Antibody variants against the human protein FDXACB1

The starting design was an antibody Fv that had no well-defined way of sitting on its target, human ferredoxin-fold anticodon-binding domain-containing protein 1 (FDXACB1). All structures here were computer models, and the effects on binding were predicted from them, not measured.

Target sequence: LYPPCYVHDVSFWIDQKKGFDELEFHTVARAVSQDTIISIQFLSRFQHPKTQQVSLCYRLTYQTCDKALTQQQVASMQSQFRKEIQQHLYVIPR

Starting design: VH: QVQLVQSGAEVKKPGATVKISCKVSGYTFDDYYMHWVQQAPGKGLEWMGRVDPEDGNTKYDPKFQGRVTITADTSTDTAYMELSSLRSEDTAVYYCARDYYPDINYYRYFDYWGQGTLVTVSS VL: DIVMTQSPDSLAVSLGERATINCKSSQSVLYNSDNKNYLAWYQQKPGQPPKLLIYYASTRESGVPDRFSGSGSGTDFTLTISSLQAEDVAVYYCQQYYQHPTFGQGTKLEQL

Here is the predicted structure of the unmutated complex.
């Protein structure tokens, strides 16, 4: 059997003027997880009907080939990732 | 009416610095990025970088990194592009350009352009 | 960098005839989150700045005549002028804005 695989979604409001830098989003994901995130899948775009604000949702898949990940380690990486995108990408995690 | 009006042509020697202005009118300067594009003879159009006038944040093409400085002065609604250590291959027309209509993408296309500023670098 | 390659480098077309200009990107410019191709077309006449014609590959900018149309997806794009007018003599550039902007080398359109 393959090592455990953990899936977490992240959603966030974007700043439409600043724009969303998807390439930098992938770079931050790789850096924070030390390449443990093996898949980043766009799930949805939502536009709030009153404010017109836009949010995006992505699915992150965590897995390694040669060391065991725990749910707690993945949760810590996910928490740090949410913090880092807010700092680097003009987004507000939901 | 949206207008981007650039400063006049310049003649410079190699190693000098040029600073070109782009004064805007007809829209809220702080609401849009301002970009700079070089057009050298025979090379077409090359993006140099951009500034967000609201907070001064910049992004530059690696080709110009270290030699270009793009700034904005919201008190005068004027953007500036400064290119240092000029070389003969920097002889070009330089355009300021506004991005069009905000979208989710970080990079944009350009709906209004300044008239262009010719910079000639010759010994 | 995404390299934009236009073909042909120049062409000559008789008034009233169709002109076709191609643009190829070195990688896809289709943005998955909104399913749009981040590709623009510009017209540049001598002594003037570029003028935006088309964005999102196929959407005409306001005030651009109906004879201009854009098509294509992913890496292959086409600008078509259905019936050439004398004022359409210009250089045409494609530009991607999927990442930091890059332009094609230009296609000079001349009247036969």
């Amino acid at each position: 059997l393959y090592p455990p695989c953990y899936v977490h979604d992240v959603s966030f409001w974007i700043d439409q003027k600043k724009g969303f830098d998807e390439l930098e989003f992938h770079t931050v994901a790789r850096a924070v997880s030390q390449d443990t995130i093996i898949s980043i899948q766009f799930l949805s775009r939502f536009q709030h009907p009153k404010t017109q604000q836009v949010s995006l949702c992505y699915r992150l898949t965590y897995q390694t080939c040669d060391k065991a990940l725990t749910q707690q380690q993945v949760a810590s990486m996910q928490s740090q990732f949410r913090k880092e995108i807010q700092q680097h990408l003009y987004v507000i995690p939901r | 009416q949206v207008q981007l009006v650039q400063s006049g042509a310049e003649v410079k020697k190699p190693g000098a610095t040029v600073k070109i202005s782009c004064k805007v009118s007809g829209y809220t300067f702080d609401d849009y990025y301002m970009h700079w594009v070089q057009q050298a003879p025979g090379k077409g159009l090359e993006w140099m970088g951009r500034v967000d006038p609201e907070d001064g944040n910049t992004k530059y093409d690696p080709k110009f990194q270290g030699r270009v400085t793009i700034t904005a002065d919201t008190s005068t609604d004027t953007a500036y592009m400064e290119l240092s250590s000029l070389r003969s291959e920097d002889t070009a027309v330089y355009y300021c350009a506004r991005d069009y209509y905000p979208d989710i993408n970080y990079y944009r296309y350009f709906d209004y352009w300044g008239q262009g500023t010719l910079v000639t670098v010759s010994s | 960098d995404i390299v934009m390659t236009q073909s042909p480098d120049s062409l000559a077309v008789s008034l009233g005839e169709r002109a076709t200009i191609n643009c190829k990107s070195s990688q896809s410019v289709l943005y998955n989150s909104d399913n749009k191709n981040y590709l623009a077309w510009y017209q540049q006449k001598p002594g003037q700045p570029p003028k935006l014609l088309i964005y999102y590959a196929s959407t005409r900018e306001s005030g651009v005549p109906d004879r201009f149309s854009g098509s294509g997806s992913g890496t292959d794009f086409t600008l078509t002028i259905s019936s050439l007018q004398a004022e359409d003599v210009a250089v045409y550039y494609c530009q991607q804005y999927y990442q930091h902007p890059t332009f094609g080398q230009g296609t000079k359109l001349e009247q036969l």

Residues are numbered sequentially along each chain. Each mutant was made from, and compared with, the best design up to that point, called the parent sequence.

The first mutant combined heavy-chain D103T in CDR-H3 with light-chain D34Q in CDR-L1, and was predicted to bind about as well as the start. The threonine only grazed target Q16 and the glutamine found no consistent partner, so neither seemed to offer much. Neither change was kept.

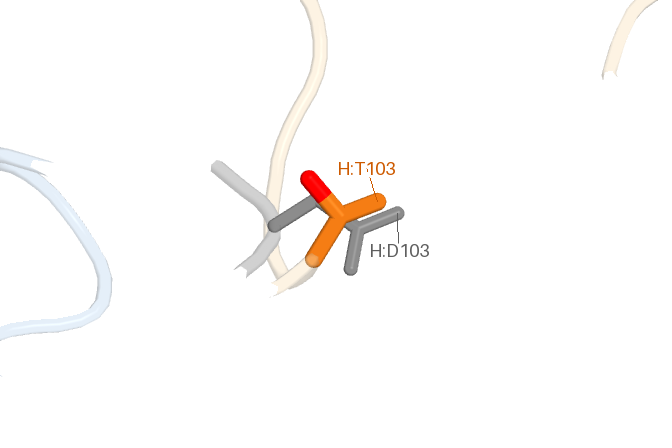
Heavy-chain D103T, with the old side chain gray and the new one orange; target residues, blue in the close-ups, are too distant to appear here. Throughout, dashed lines are the polar contacts of just the one model drawn; the discussion ignores those that don't recur across predictions.

With heavy-chain Y106N and Y107F, the modelled interaction got weaker. The pair took an aromatic ring from one CDR-H3 position and a hydroxyl from the next. Since neither this mutant nor the start settled into a reliable pose, contacts could not explain the decline.

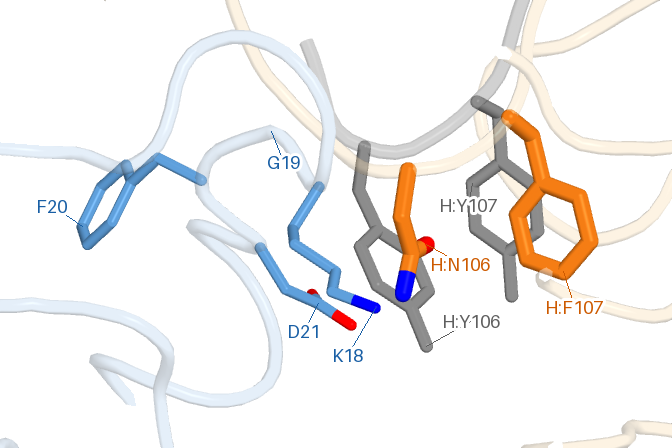
Heavy-chain Y106N and Y107F beside target K18, G19, F20 and D21.

Heavy-chain D103H together with Y107M was also predicted to bind worse. CDR-H3 lost a negative charge and an aromatic ring, but the placement of the antibody remained uncertain, and neither change could be singled out.

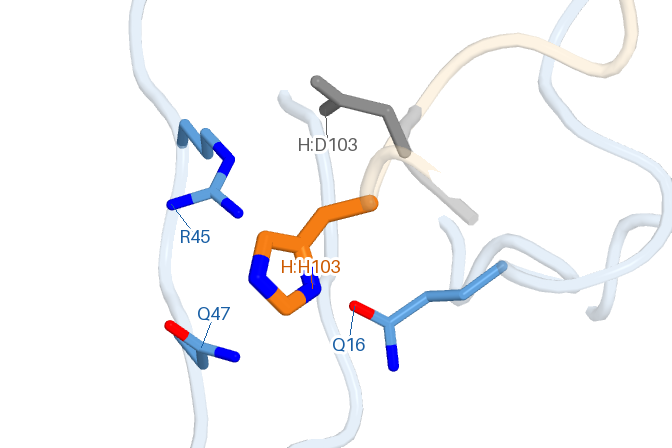
Heavy-chain D103H with target Q16, R45 and Q47.

A mutant carrying heavy-chain Y107W and light-chain S33P was predicted to bind better, and became the parent sequence. There was now a defined pose, in which light-chain P33 rested against target E22, F42 and L56, while heavy-chain W107 just reached target D21. Proline stiffens a loop and offers a small nonpolar ring, which plausibly suited the hydrophobic strand residues F42 and L56. Because the changes came together, the gain could not be assigned to either alone.

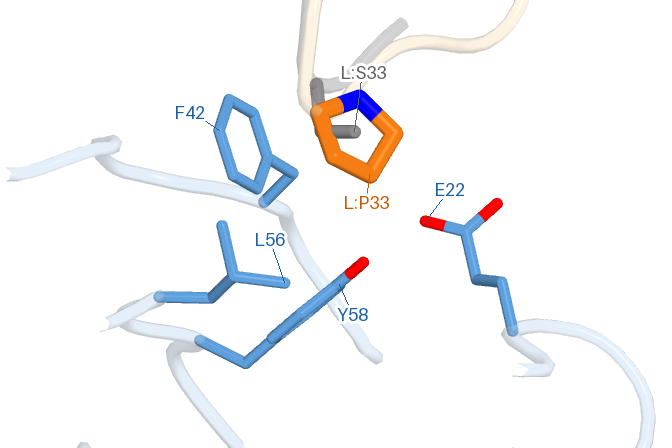
Light-chain S33P among target E22, F42, L56 and Y58.

Heavy-chain D52E, in CDR-H2, made the modelled interaction far weaker. The aspartate had formed salt bridges with target K17 and K18, and with glutamate the antibody could no longer be placed reliably. The charge was the same, so the extra methylene probably put the carboxylate at an unsuitable distance or angle for these loop lysines.

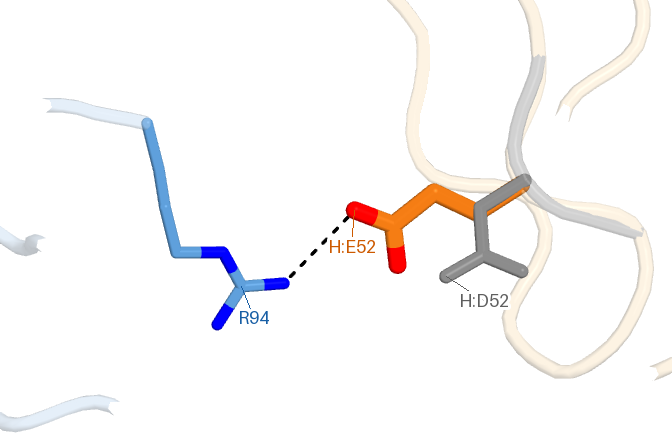
Heavy-chain D52E near target R94, with the old binder laid onto the new pose.

The heavy-chain E54Q mutant was predicted to bind much worse. The glutamate had made a salt bridge with target K17, and the defined pose disappeared with it. Glutamine has nearly the same shape but is neutral, which suggested that charge was what mattered here.

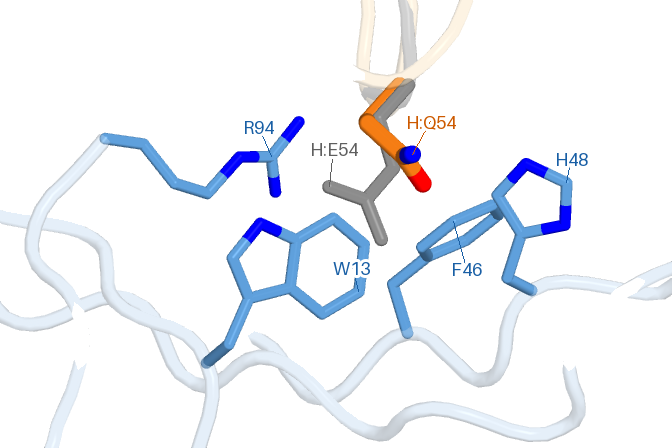
Heavy-chain E54Q with target W13, F46, H48 and R94, the old binder superimposed on the new pose.

When heavy-chain W107L was tried, the modelled interaction weakened sharply. The tryptophan had only brushed target D21, yet leucine left no dependable pose. So light a contact hardly explained the loss; the large indole may have helped hold CDR-H3 in shape.

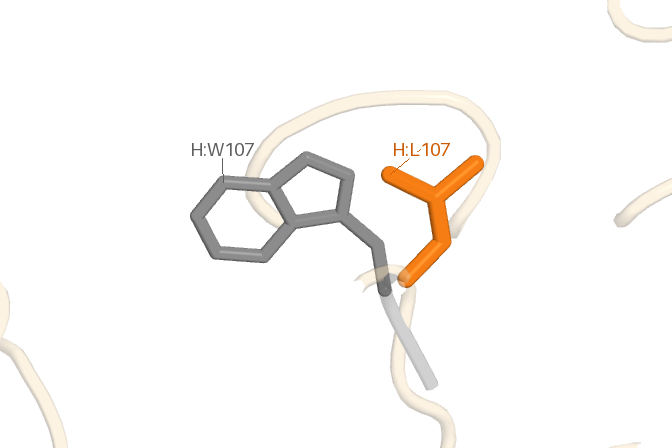
Heavy-chain W107L, with the old binder laid onto the new pose and no target residue near enough to draw.

Heavy-chain W107M was likewise predicted to bind far worse, and again the pose became uncertain. Flexible methionine failed to stand in for tryptophan just as branched leucine had, so hydrophobicity alone was apparently not enough. The parent sequence kept W107.

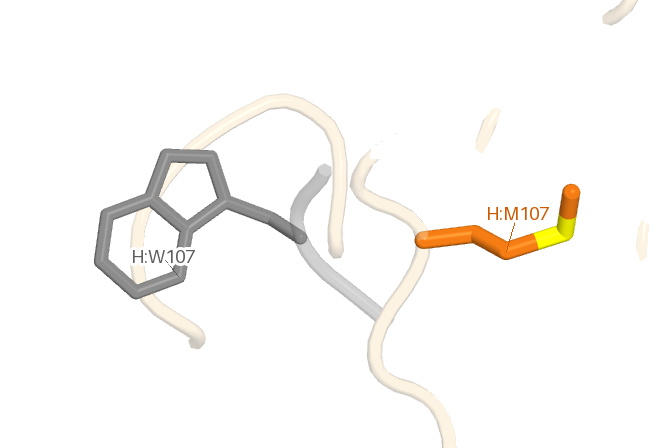
Heavy-chain W107M, with the old binder overlaid on the new pose and no target residue in range.

With light-chain Q99G, in CDR-L3, the modelled interaction got much stronger, and the change was carried forward. The glutamine had lain against target L23, a helix residue that glycine scarcely reached. The gains appeared elsewhere: heavy-chain Y106 now packed against target Y90, heavy-chain W107 hydrogen-bonded to target D21, and light-chain Y31 leaned on target F20, although heavy-chain I104 lost its packing with target V54. Removing the side chain, or freeing the backbone, may have let the neighbouring loops seat more closely.

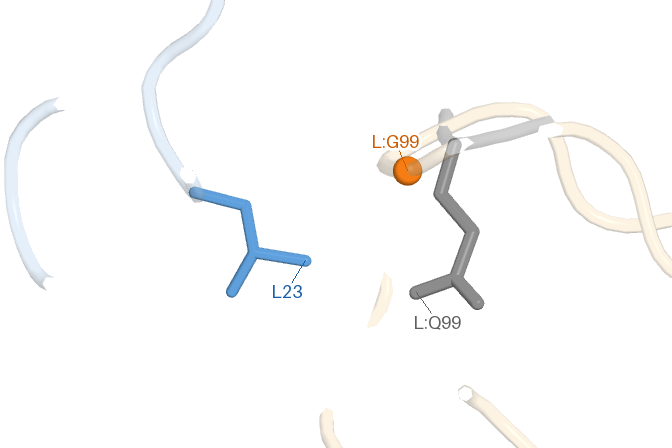
Light-chain Q99G next to target L23.

Pairing heavy-chain Y33E with heavy-chain Y106S gave a mutant predicted to bind far worse. Y33, in CDR-H1, had only skimmed target K17 and K18, whereas Y106 had covered target G19, F20, D21 and Y90. Without the two tyrosines there was no reliable pose. Losing the broad contact of Y106 seemed the likelier cause, though the changes were not tested separately.

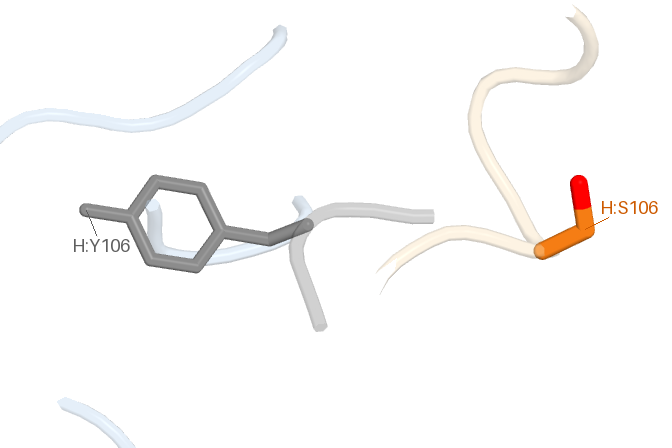
Heavy-chain Y106S, with the old binder laid onto the new pose and no target residue close enough to show.

Heavy-chain N57Q and N105S, together with light-chain N32H, strengthened the modelled interaction, and all three entered the parent sequence. Heavy-chain N57 had been at the edge of contact with target K18 and Y90, and the longer glutamine hydrogen-bonded to both. Heavy-chain S105 stayed as lightly engaged with target K18, G19 and F20 as the asparagine had been. Light-chain H32 preserved the hydrogen bonds to target E22 and the packing against E22 and F42. The glutamine's reach was the most visible difference, but that did not establish it as the source of the gain.

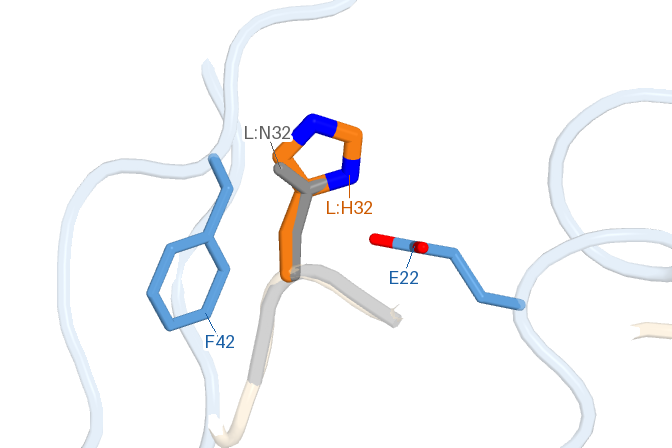
Light-chain N32H with target E22 and F42.

Heavy-chain P102W was predicted to bind slightly worse. The proline had made no lasting contact, and the tryptophan did pack against target K17. However, heavy-chain D103 lost its salt bridge to target R45, heavy-chain Y106 its packing with target F20, and heavy-chain Q57 its hydrogen bond to target Y90. The proline had probably helped shape CDR-H3, and it was retained.

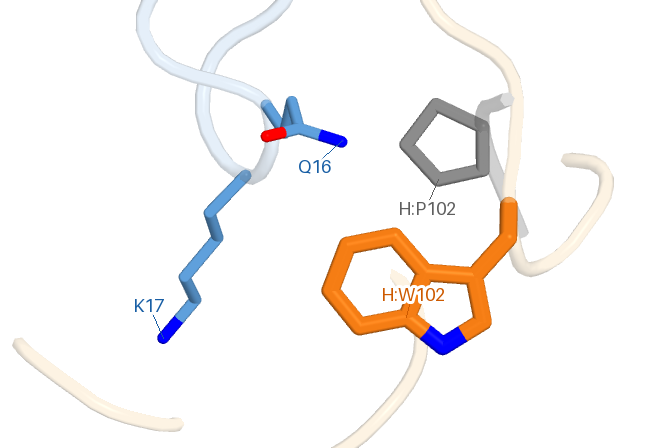
Heavy-chain P102W beside target Q16 and K17.

After light-chain P33N, the modelled interaction was far weaker. The proline had nestled against target F20, F42 and L56; asparagine kept the latter two and added a hydrogen bond to target Y58. Elsewhere, heavy-chain Y33 gained packing with target K17, and heavy-chain R108 and light-chain Y31 bonded to the target backbone at K18 and E22, respectively. Against that, heavy-chain D52 lost its salt bridge to target K18, heavy-chain Q57 its bond to target Y90, and light-chain Y31 its packing with target F20. The new, mostly polar contacts apparently could not replace a rigid nonpolar ring on this hydrophobic patch.

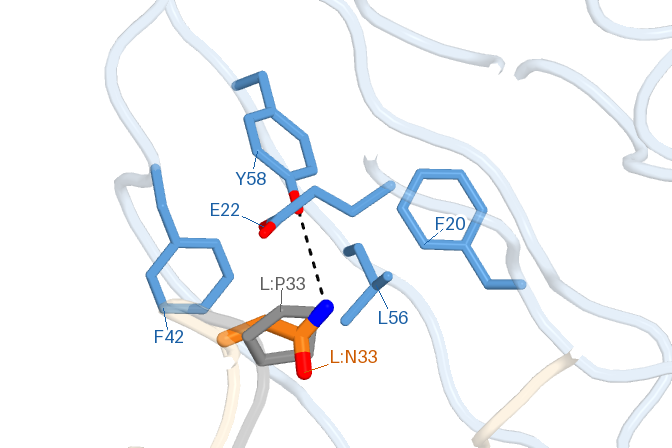
Light-chain P33N among target F20, E22, F42, L56 and Y58.

Heavy-chain Q57D left predicted binding essentially unchanged. The shorter aspartate kept the hydrogen bond to target Y90 but, despite its charge, lost the one to K18. Heavy-chain Y101 gained packing with target Q16 and heavy-chain R108 bonded to the backbone of target K18, perhaps in compensation. The parent sequence stayed as it was.

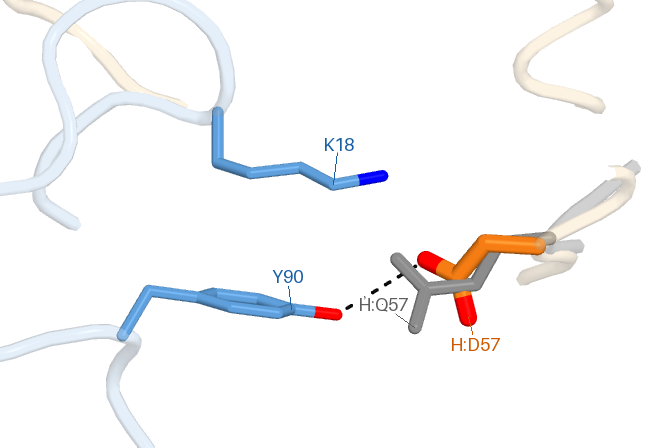
Heavy-chain Q57D with target K18 and Y90.

The best design overall therefore carried heavy-chain N57Q, N105S and Y107W, and light-chain N32H, S33P and Q99G. It had a confidently modelled interface and was predicted to bind far better than the start.

Final design: VH: QVQLVQSGAEVKKPGATVKISCKVSGYTFDDYYMHWVQQAPGKGLEWMGRVDPEDGQTKYDPKFQGRVTITADTSTDTAYMELSSLRSEDTAVYYCARDYYPDISYWRYFDYWGQGTLVTVSS VL: DIVMTQSPDSLAVSLGERATINCKSSQSVLYHPDNKNYLAWYQQKPGQPPKLLIYYASTRESGVPDRFSGSGSGTDFTLTISSLQAEDVAVYYCQQYYGHPTFGQGTKLEQL

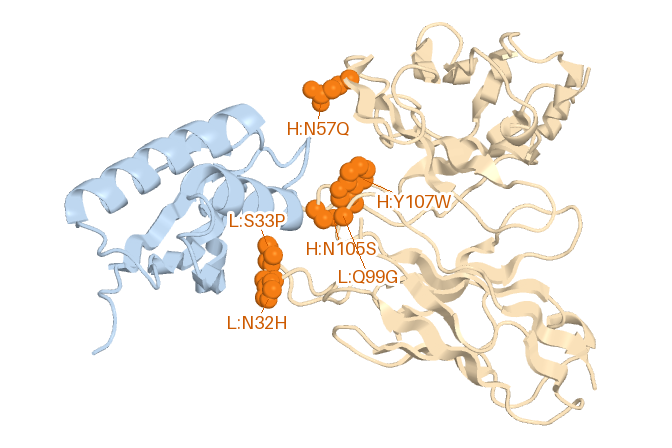
The whole final complex, with the target pale blue, the binder pale orange and the side chains that differ from the start as orange spheres.

Taken together, the predictions favored a binder that gripped the target loop from K17 to D21 and the helix and strand surfaces beside it. Facing the lysines, they favored acidic CDR-H2 residues: aspartate specifically at heavy-chain 52 and a charged glutamate at 54, with D55 adding a salt bridge to target K18. Heavy-chain 57 accepted either glutamine or aspartate as a partner for target Y90. In CDR-H3, I104 and Y106 hydrogen-bonded backbone to backbone with target F20, the isoleucine packing against target I14, R45 and V54 and the tyrosine lying along the loop. Heavy-chain W107 bonded to target D21, and heavy-chain D103 paired with target R45.

On the light chain, the predictions favored proline at 33 against target F20, F42 and L56, and glycine over glutamine at 99, while Y31, H32 and Y98 surrounded target E22 with rings able to pack and hydrogen-bond. They argued against lengthening heavy-chain D52, neutralizing heavy-chain E54, swapping heavy-chain W107 for an aliphatic residue, removing heavy-chain Y33 and Y106 together, or giving up either heavy-chain P102 or light-chain P33 for a new contact that cost established ones.